# Mutations in a minibinder against a Micromonospora STAS domain-containing protein

The surface covered by the binder was a largely helical face of a STAS domain-containing protein from Micromonospora, where aliphatic side chains lay among serines and charged residues. The binder was a helical protein of 78 residues. All structures and binding changes described here were computed, and none was measured.

Target sequence: MVEFSLTTRQGPVGPVIEVAGDLDMASAPQLRDRLLEVVEAGAGAVVVDLTQVGFVDSSGLGALVLAYKSLREREGWMGLAGVRQPVRKVFSITSVDRVIPLFETVREAEEASPAAVR

Starting binder sequence: SSESMEKKIAKARELVENVDLDDPIEEVLVLSFILFLLERAKDSENKEVLRKELRKLFKKPGKSEEDFEELVEYYLGR

A model of the two together, with the target as the first chain:
Amino acid sequence: MVEFSLTTRQGPVGPVIEVAGDLDMASAPQLRDRLLEVVEAGAGAVVVDLTQVGFVDSSGLGALVLAYKSLREREGWMGLAGVRQPVRKVFSITSVDRVIPLFETVREAEEASPAAVR
Amino acid sequence: SSESMEKKIAKARELVENVDLDDPIEEVLVLSFILFLLERAKDSENKEVLRKELRKLFKKPGKSEEDFEELVEYYLGR
Repeated sequence: MVEFSLTTRQGPVGPVIEVAGDLDMASAPQLRDRLLEVVEAGAGAVVVDLTQVGFVDSSGLGALVLAYKSLREREGWMGLAGVRQPVRKVFSITSVDRVIPLFETVREAEEASPAAVR
Repeated sequence: SSESMEKKIAKARELVENVDLDDPIEEVLVLSFILFLLERAKDSENKEVLRKELRKLFKKPGKSEEDFEELVEYYLGR
């Protein structure tokens, strides 16, 4: 069982938030707060690395979308990287992939980020 | 505080009736609320009603009965 953790690092185009473990009612608020934190610190673009996430429940789903909505209200950008099965299929079925851009890798998300033009 | 599951199901029905299916943010939020209730429903009648409401969100082009069943399996398991 993978313990939930968040790590923030600076990538070439902005912060990358690395998530490990499950996104559920206990952990999703931590990700939401971290996302708002980096936006409040001035990040215009954030990549969330979900490579190590094996499960997202209904609370995690809602929290991701609400965090994205809050970022967009501040004219920020968010991309999700490394979403694996079975979570990838859930995001497709629930239309999360129509709300938040998905990328196979962090590098691809960074290349698509509006900050990459600089 | 125990708002009955019946009241929560009535709210879910209202949300499904009023959701703008061209607004993917709203669609995901309504869907996530129904899933939340489905995870917590204890009896088979409430589960069946919630499954029916969830299925209504899958009656649009690009969504299939297999997608619906896979989502339910993911959240409820066996």

Each design was made from the best design so far, initially the starting sequence. Residues belong to the binder unless identified as the target's.

## Design 1

The mutations p.Val28Phe and p.Asp67Phe replaced a helix 2 valine touching target Val65 and a helix 4 aspartate touching target Ile93. Together, they appeared to disfavor predicted binding strongly. The binder could not be placed reliably, so crowding by either ring remained a conjecture.

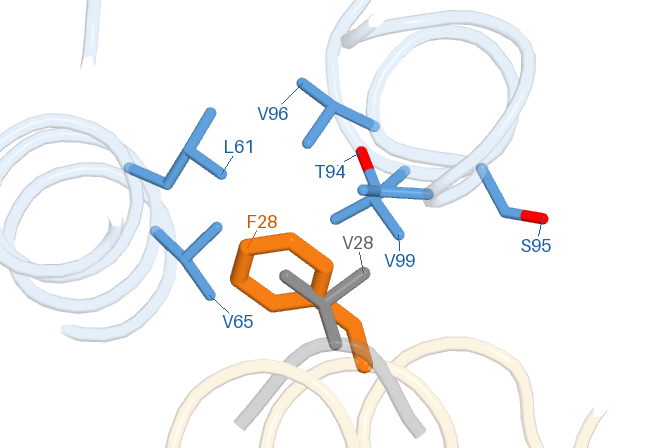
The p.Val28Phe mutation (old side chain gray, new orange) with target Val65, Val96 and Val99 (blue). Dashes in these pictures mark polar contacts in a single prediction; the text counts only contacts that most of the models share.

## Design 2

This design combined p.Glu39Tyr and p.Asp67Tyr. Glu39, in helix 2, had hydrogen-bonded to target Ser58 near the like-charged target Asp57, while Asp67 touched target Ile93. The predicted interface was worse than that of the best design so far. Tyr67 still met target Ile93 and Leu35 reached target Ser58, but Tyr39 made no stable contact. Losing the hydrogen bond may have outweighed any relief from repulsion.

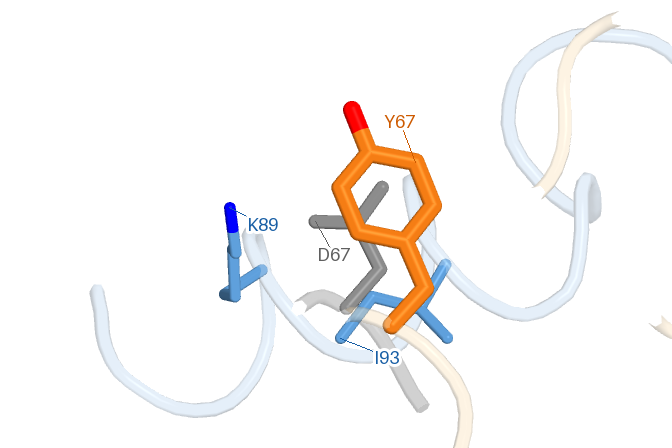
The p.Asp67Tyr mutation with target Lys89 and Ile93.

## Design 3

In helix 2, p.Glu27Lys changed a residue without a stable partner, and p.Leu29Phe enlarged one resting on target Val65 and Leu66. The predicted consequence for complex formation was a loss. Lys27 grazed target Ser95, Phe29 met target Val65 and Lys69, and Lys60 approached target Arg98. Added positive charge may have suited this basic edge poorly.

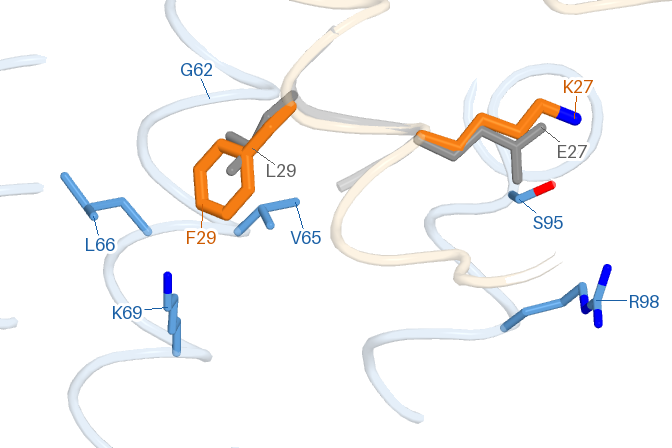
The p.Leu29Phe and p.Glu27Lys mutations with target Val65, Lys69, Ser95 and Arg98.

## Design 4

In helix 4, p.Asp67Leu and p.Glu70Gln neutralized two residues touching target Ile93, the second also touching target Lys89. The modelled interaction lost much of its strength. No reliable bound arrangement emerged, although removing two acids near a lysine plausibly reduced electrostatic attraction.

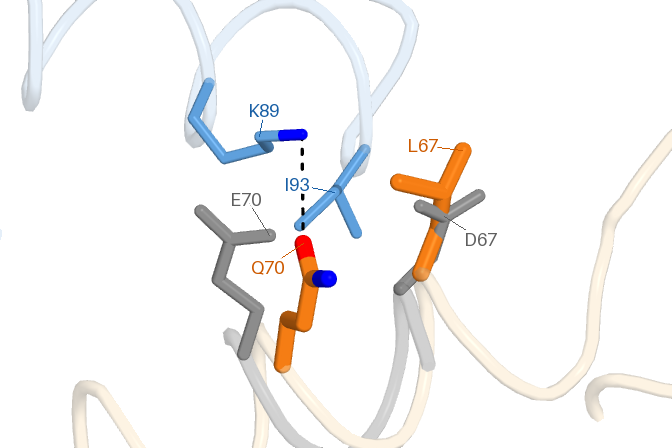
The p.Glu70Gln and p.Asp67Leu mutations with target Lys89 and Ile93.

## Design 5

The mutations p.Val28Arg and p.Leu29Glu put charges at two positions lying against target Val65, the second also against target Leu66. As a pair, they appeared to disfavor predicted binding heavily. The complex was too uncertain to assign contacts, but burying either charge against nonpolar surface could have been costly.

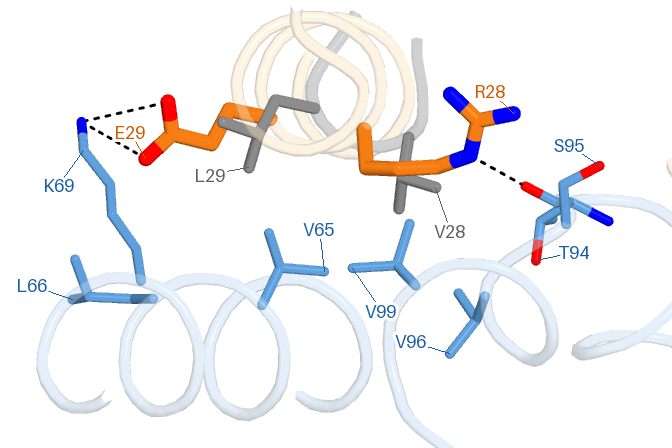
The p.Val28Arg and p.Leu29Glu mutations with target Val65, Leu66 and Lys69.

## Design 6

The mutation p.Lys63Arg replaced a loop lysine that hydrogen-bonded to target Ser95 and the backbone of target Ile93. The predicted interface was about equal to that of the best design so far, and lysine was retained. Arg63 bonded to target Ser95 and the backbone of target Thr94, suggesting an even exchange. Elsewhere, Arg78 formed a salt bridge with target Asp22.

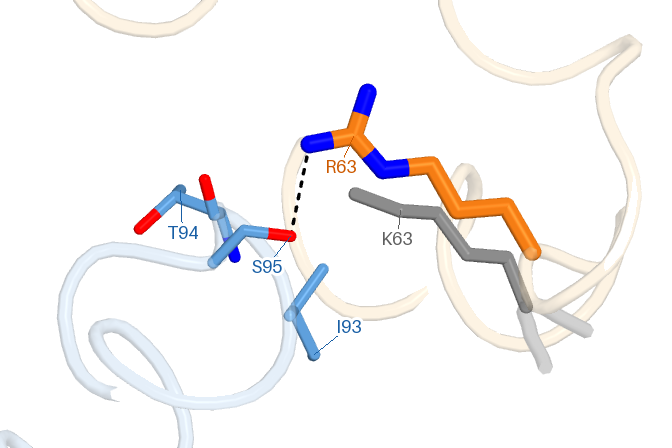
The p.Lys63Arg mutation with target Ile93, Thr94 and Ser95.

## Design 7

In helix 2, p.Leu29Ala shortened the side chain covering target Val65 and Leu66, and p.Phe36Gln replaced a ring skimming target Met25, Ser58 and Ser59. The computed effect on complex formation was a loss. Gln36 met target Ser58, with a backbone hydrogen bond, but Ala29 had no lasting contact. Lost hydrophobic packing may have been responsible.

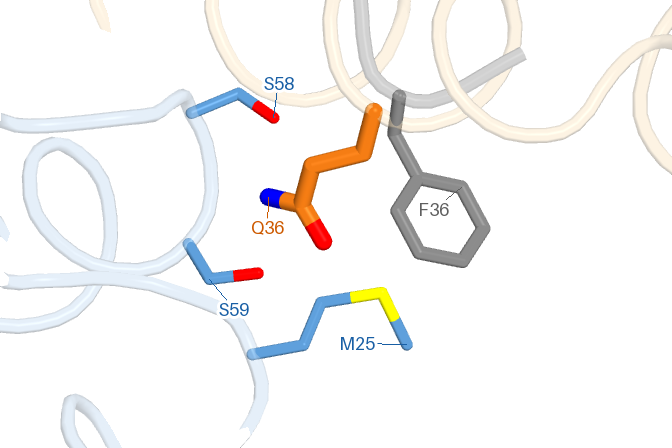
The p.Phe36Gln mutation with target Met25, Ser58 and Ser59.

## Design 8

The helix 2 mutations p.Ile25Val and p.Ser32Ile replaced an isoleucine touching target Lys69 and Val99 and a serine touching target Leu61. The predicted interaction gained strength, and both were carried forward. Val25 added target Tyr68 to its contacts, Ile32 spanned target Ser58, Leu61, Gly62 and Val65, and Val28 reached target Val99. Isoleucine probably filled nonpolar space that serine had left open, although its contribution was not isolated.

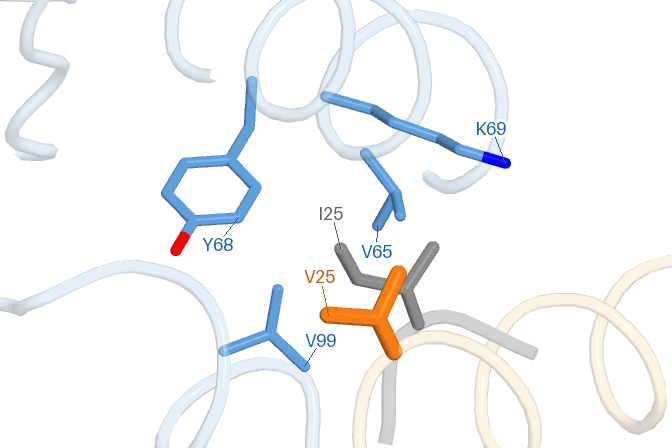
The p.Ile25Val mutation with target Tyr68, Lys69 and Val99.

## Design 9

Here p.Lys63Arg accompanied p.Leu71Met. Lys63 had bonded to target Ile93 and Ser95, and Leu71, in helix 4, had rested on target Ile93 and Thr94. The pair appeared neutral for predicted binding and was not kept. Arg63 preserved both bonds, Met71 touched only target Ile93, and Glu26 formed a salt bridge with target Lys69, perhaps offsetting the reduced packing.

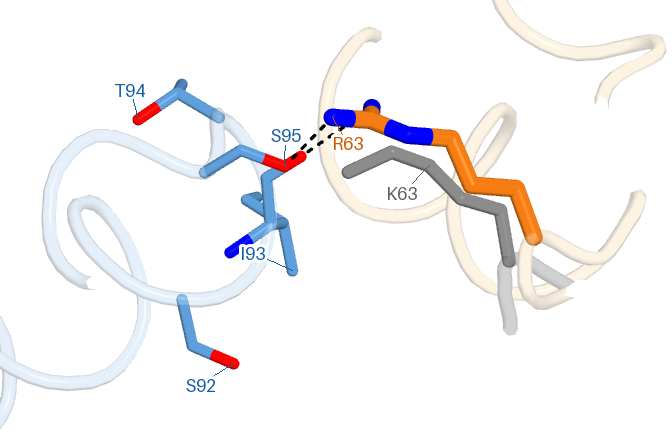
The p.Lys63Arg mutation with target Ser92, Ile93, Thr94 and Ser95.

## Design 10

This design combined p.Val28Ala and p.Leu29Glu. Val28 had contacted target Val65, Ser95 and Val99, and Leu29 target Val65 and Leu66. The predicted interface was better than that of the best design so far, and both were kept.

Ala28 lightly brushed the target, Glu29 formed a salt bridge with target Lys69, Pro24 met target Arg98, and Glu27 hydrogen-bonded to target Ser95. The smaller alanine may have let the helix settle closer. In hindsight, Arg28 was the likelier liability in design 5, which also carried Glu29, albeit on a different background.

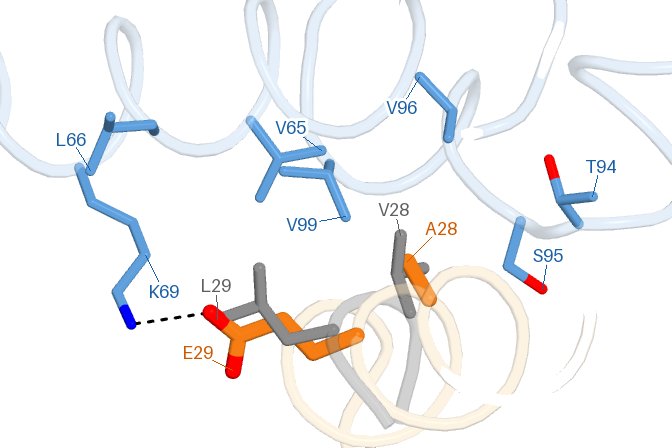
The p.Val28Ala and p.Leu29Glu mutations with target Val65, Lys69, Ser95 and Val99.

## Design 11

The mutation p.Glu27Ala replaced a residue bonded to target Ser95 and Arg98. Alongside it, p.Tyr74Met replaced a helix 4 tyrosine that lay against target Phe55, Pro86 and Val90 and hydrogen-bonded to the backbone of target Val56. The predicted result for complex formation was a loss. Ala27 had no stable partner and Met74 kept only target Val90, so either mutation could have contributed.

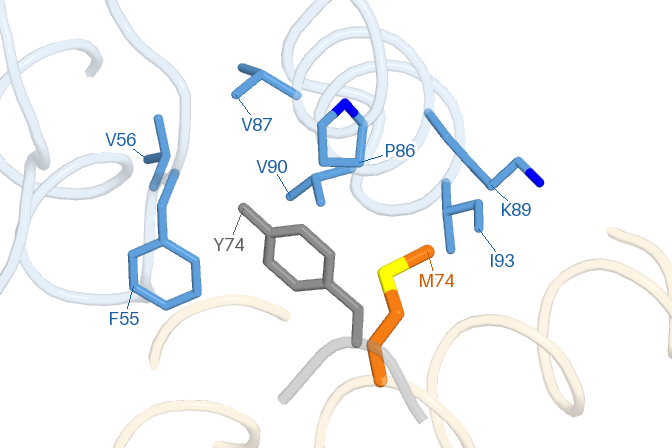
The p.Tyr74Met mutation with target Phe55, Val56, Pro86 and Val90.

## Design 12

In helix 2, p.Glu29Arg reversed the charge paired with target Lys69, and p.Arg40Gln replaced a hydrogen-bond partner of target Ser59. The modelled interaction lost strength against the best design so far. Gln40 only grazed target Met25, while Arg29 sat near target Lys69, probably repelling it.

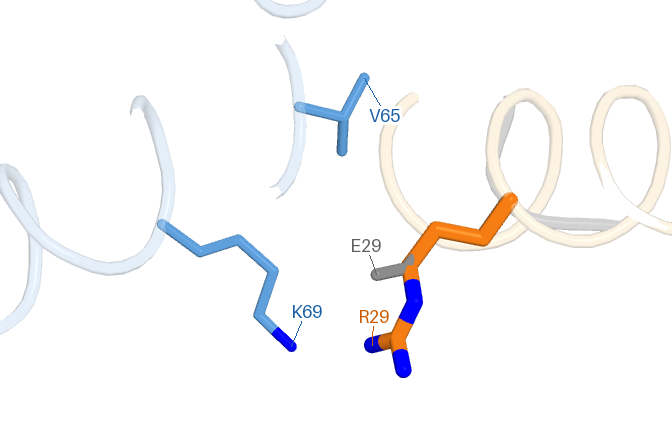
The p.Glu29Arg mutation with target Val65 and Lys69.

## Design 13

The mutations p.Leu21Phe and p.Lys60Arg changed a loop leucine that brushed target Arg98 and a helix 3 lysine near that same arginine. Together, they appeared neutral for computed binding and were not kept. Phe21 remained peripheral and Arg60 preserved the like-charge pairing, which may explain why little changed.

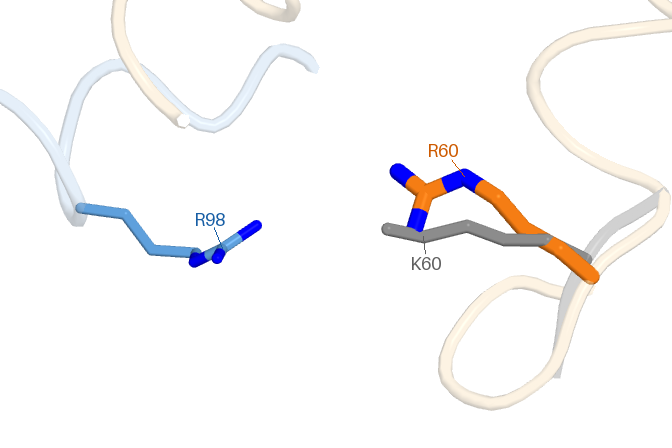
The p.Lys60Arg mutation with target Arg98.

## Design 14

This design combined p.Glu29Ala, at the salt bridge to target Lys69, with p.Ile32Ser, at the contact with target Ser58, Leu61 and Gly62. The predicted interface was far worse than that of the best design so far. Ala29 scarcely reached target Val65, and Ser32 met only target Leu61. Losing both charge pairing and packing probably outweighed new contacts from Glu70 to target Lys89 and Tyr75 to target Ser58.

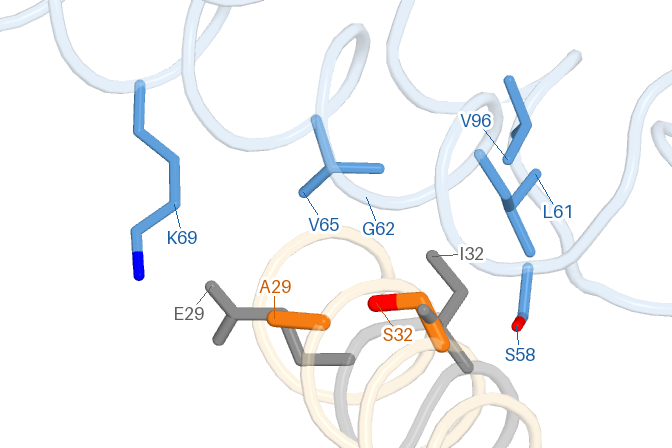
The p.Ile32Ser and p.Glu29Ala mutations with target Ser58, Leu61, Gly62 and Lys69.

## Design 15

The single mutation p.Glu29Arg replaced the glutamate paired with target Lys69. Its predicted consequence for complex formation was a loss. Arg29 again lay near that lysine, consistent with attraction turning into repulsion. This mutation was therefore unfavorable even without its partner from design 12.

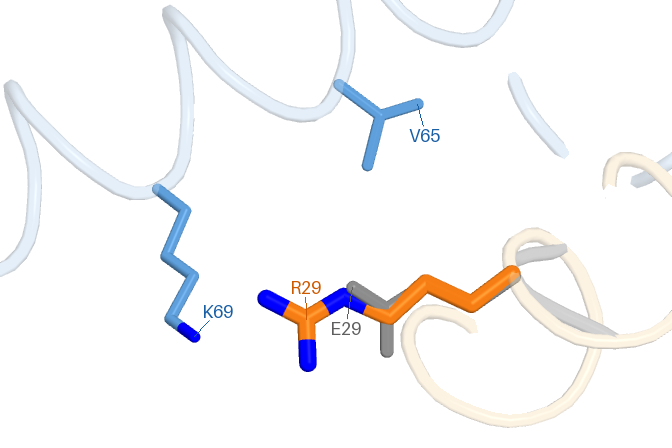
The p.Glu29Arg mutation beside target Val65 and Lys69.

## Design 16

In helix 4, p.Tyr75Thr replaced a ring resting on target Asp57. The modelled interaction gained strength over the best design so far, and the mutation was carried forward. Thr75 made no persistent contact with the target, so the contacts did not explain the gain.

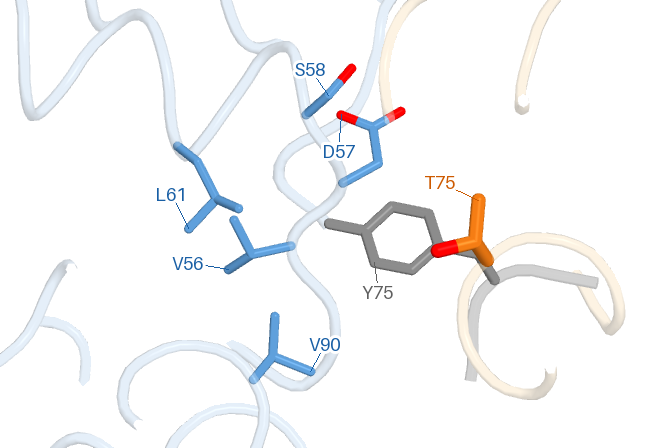
The p.Tyr75Thr mutation with target Val56, Asp57 and Ser58.

## Design 17

The mutations p.Arg40Asn and p.Leu71Thr replaced an arginine bonded to target Ser59 and a leucine covering target Ile93 and Thr94. Together, they appeared to disfavor predicted binding. Asn40 had no stable partner, Thr71 met target Lys89 and Ile93, and Ile32 gained target Val96. Lys63 and Asp67 both lost target Ile93, and Asp67 lost a salt bridge to target Lys89. The small, polar threonine may have loosened this region.

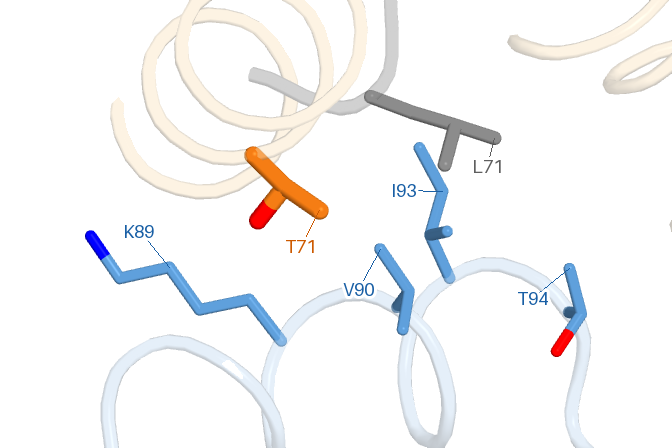
The p.Leu71Thr mutation with target Lys89, Ile93 and Thr94.

## Design 18

In helix 2, p.Leu31Ile and p.Arg40Gly changed residues contacting target Thr94 and Ser59, respectively. The predicted interface roughly equalled that of the best design so far, and neither was kept. Ile31 retained its contact, whereas Gly40 had no stable one, suggesting that the arginine's hydrogen bond was dispensable. Glu29 gained target Val65, while Ile32 lost target Gly62 and Asp67 lost its salt bridge.

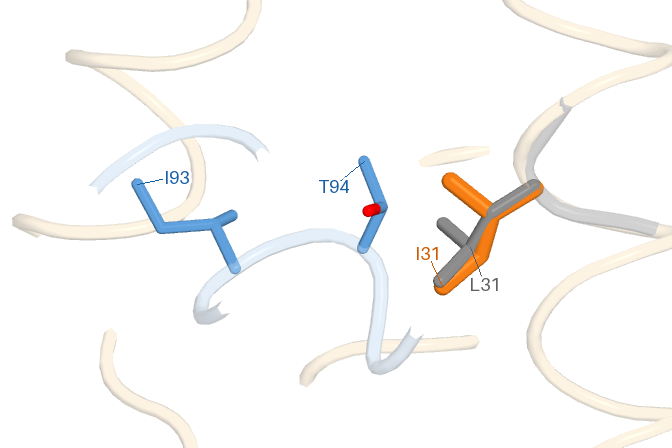
The p.Leu31Ile mutation with target Ile93 and Thr94.

## Design 19

The mutations p.Leu21Met and p.Pro61Leu replaced the loop leucine brushing target Arg98 and a helix 3 proline without stable target contact. The predicted consequence for complex formation was a gain, and both were kept. Neither position changed its contacts. Elsewhere, Ala28 and Ile32 settled against target Val96 and Leu35 against target Ser58. Glu29 stopped packing against target Lys69 but kept the salt bridge, Ile32 lost target Gly62, and Arg40 lost target Ser59. Any benefit was probably indirect, perhaps from lifting proline's backbone constraint.

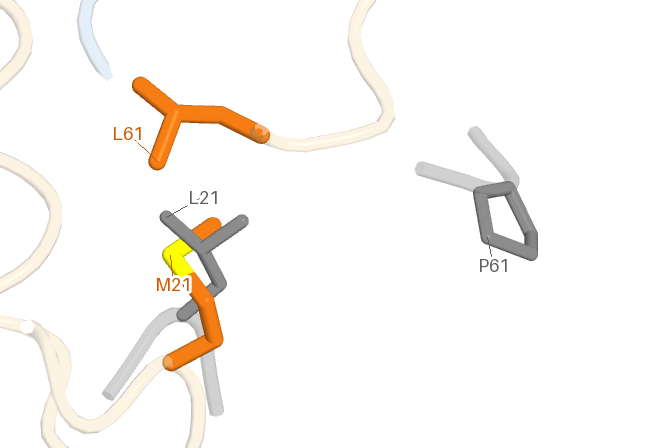
The p.Leu21Met and p.Pro61Leu mutations, with no target residue near enough to draw.

## The best design and what the target favors

Design 19 was the best overall, with predicted binding far better than that of the start. It carried p.Leu21Met, p.Ile25Val, p.Val28Ala, p.Leu29Glu, p.Ser32Ile, p.Pro61Leu and p.Tyr75Thr.

Final binder sequence: SSESMEKKIAKARELVENVDMDDPVEEAEVLIFILFLLERAKDSENKEVLRKELRKLFKKLGKSEEDFEELVEYTLGR

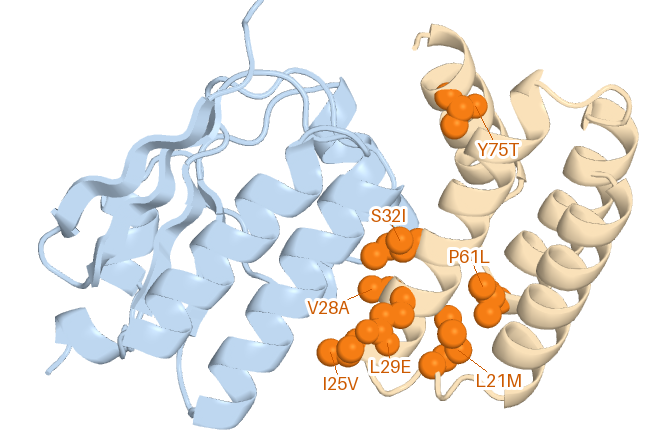
The final complex, with the target pale blue, the binder pale orange and side chains differing from the start as orange spheres.

The predictions favored a closely fitted nonpolar face on helix 2: valine at 25 against target Tyr68 and Val99, a small residue at 28 against target Val96, leucine or isoleucine at 31 against target Thr94, and isoleucine at 32 over target Leu61. Helix 4 supplied a second patch, with Leu71 on target Val90 and Ile93 and Tyr74 combining aromatic packing with a hydrogen bond. Threonine was preferred to tyrosine at 75.

Around these patches, the predictions favored acids facing the target's basic residues: Glu27 at target Arg98, Glu29 at target Lys69, and Asp67 and Glu70 at target Lys89. Either lysine or arginine served as a hydrogen-bond donor at 63. The clearest feature to avoid was a positive charge at 29. On the less direct evidence of paired mutations, the predictions also disfavored bulky residues at 28, small polar residues at 32 or 71, hydrophobic or aromatic replacements at 67, and loss of the acid at 27 or the ring at 74.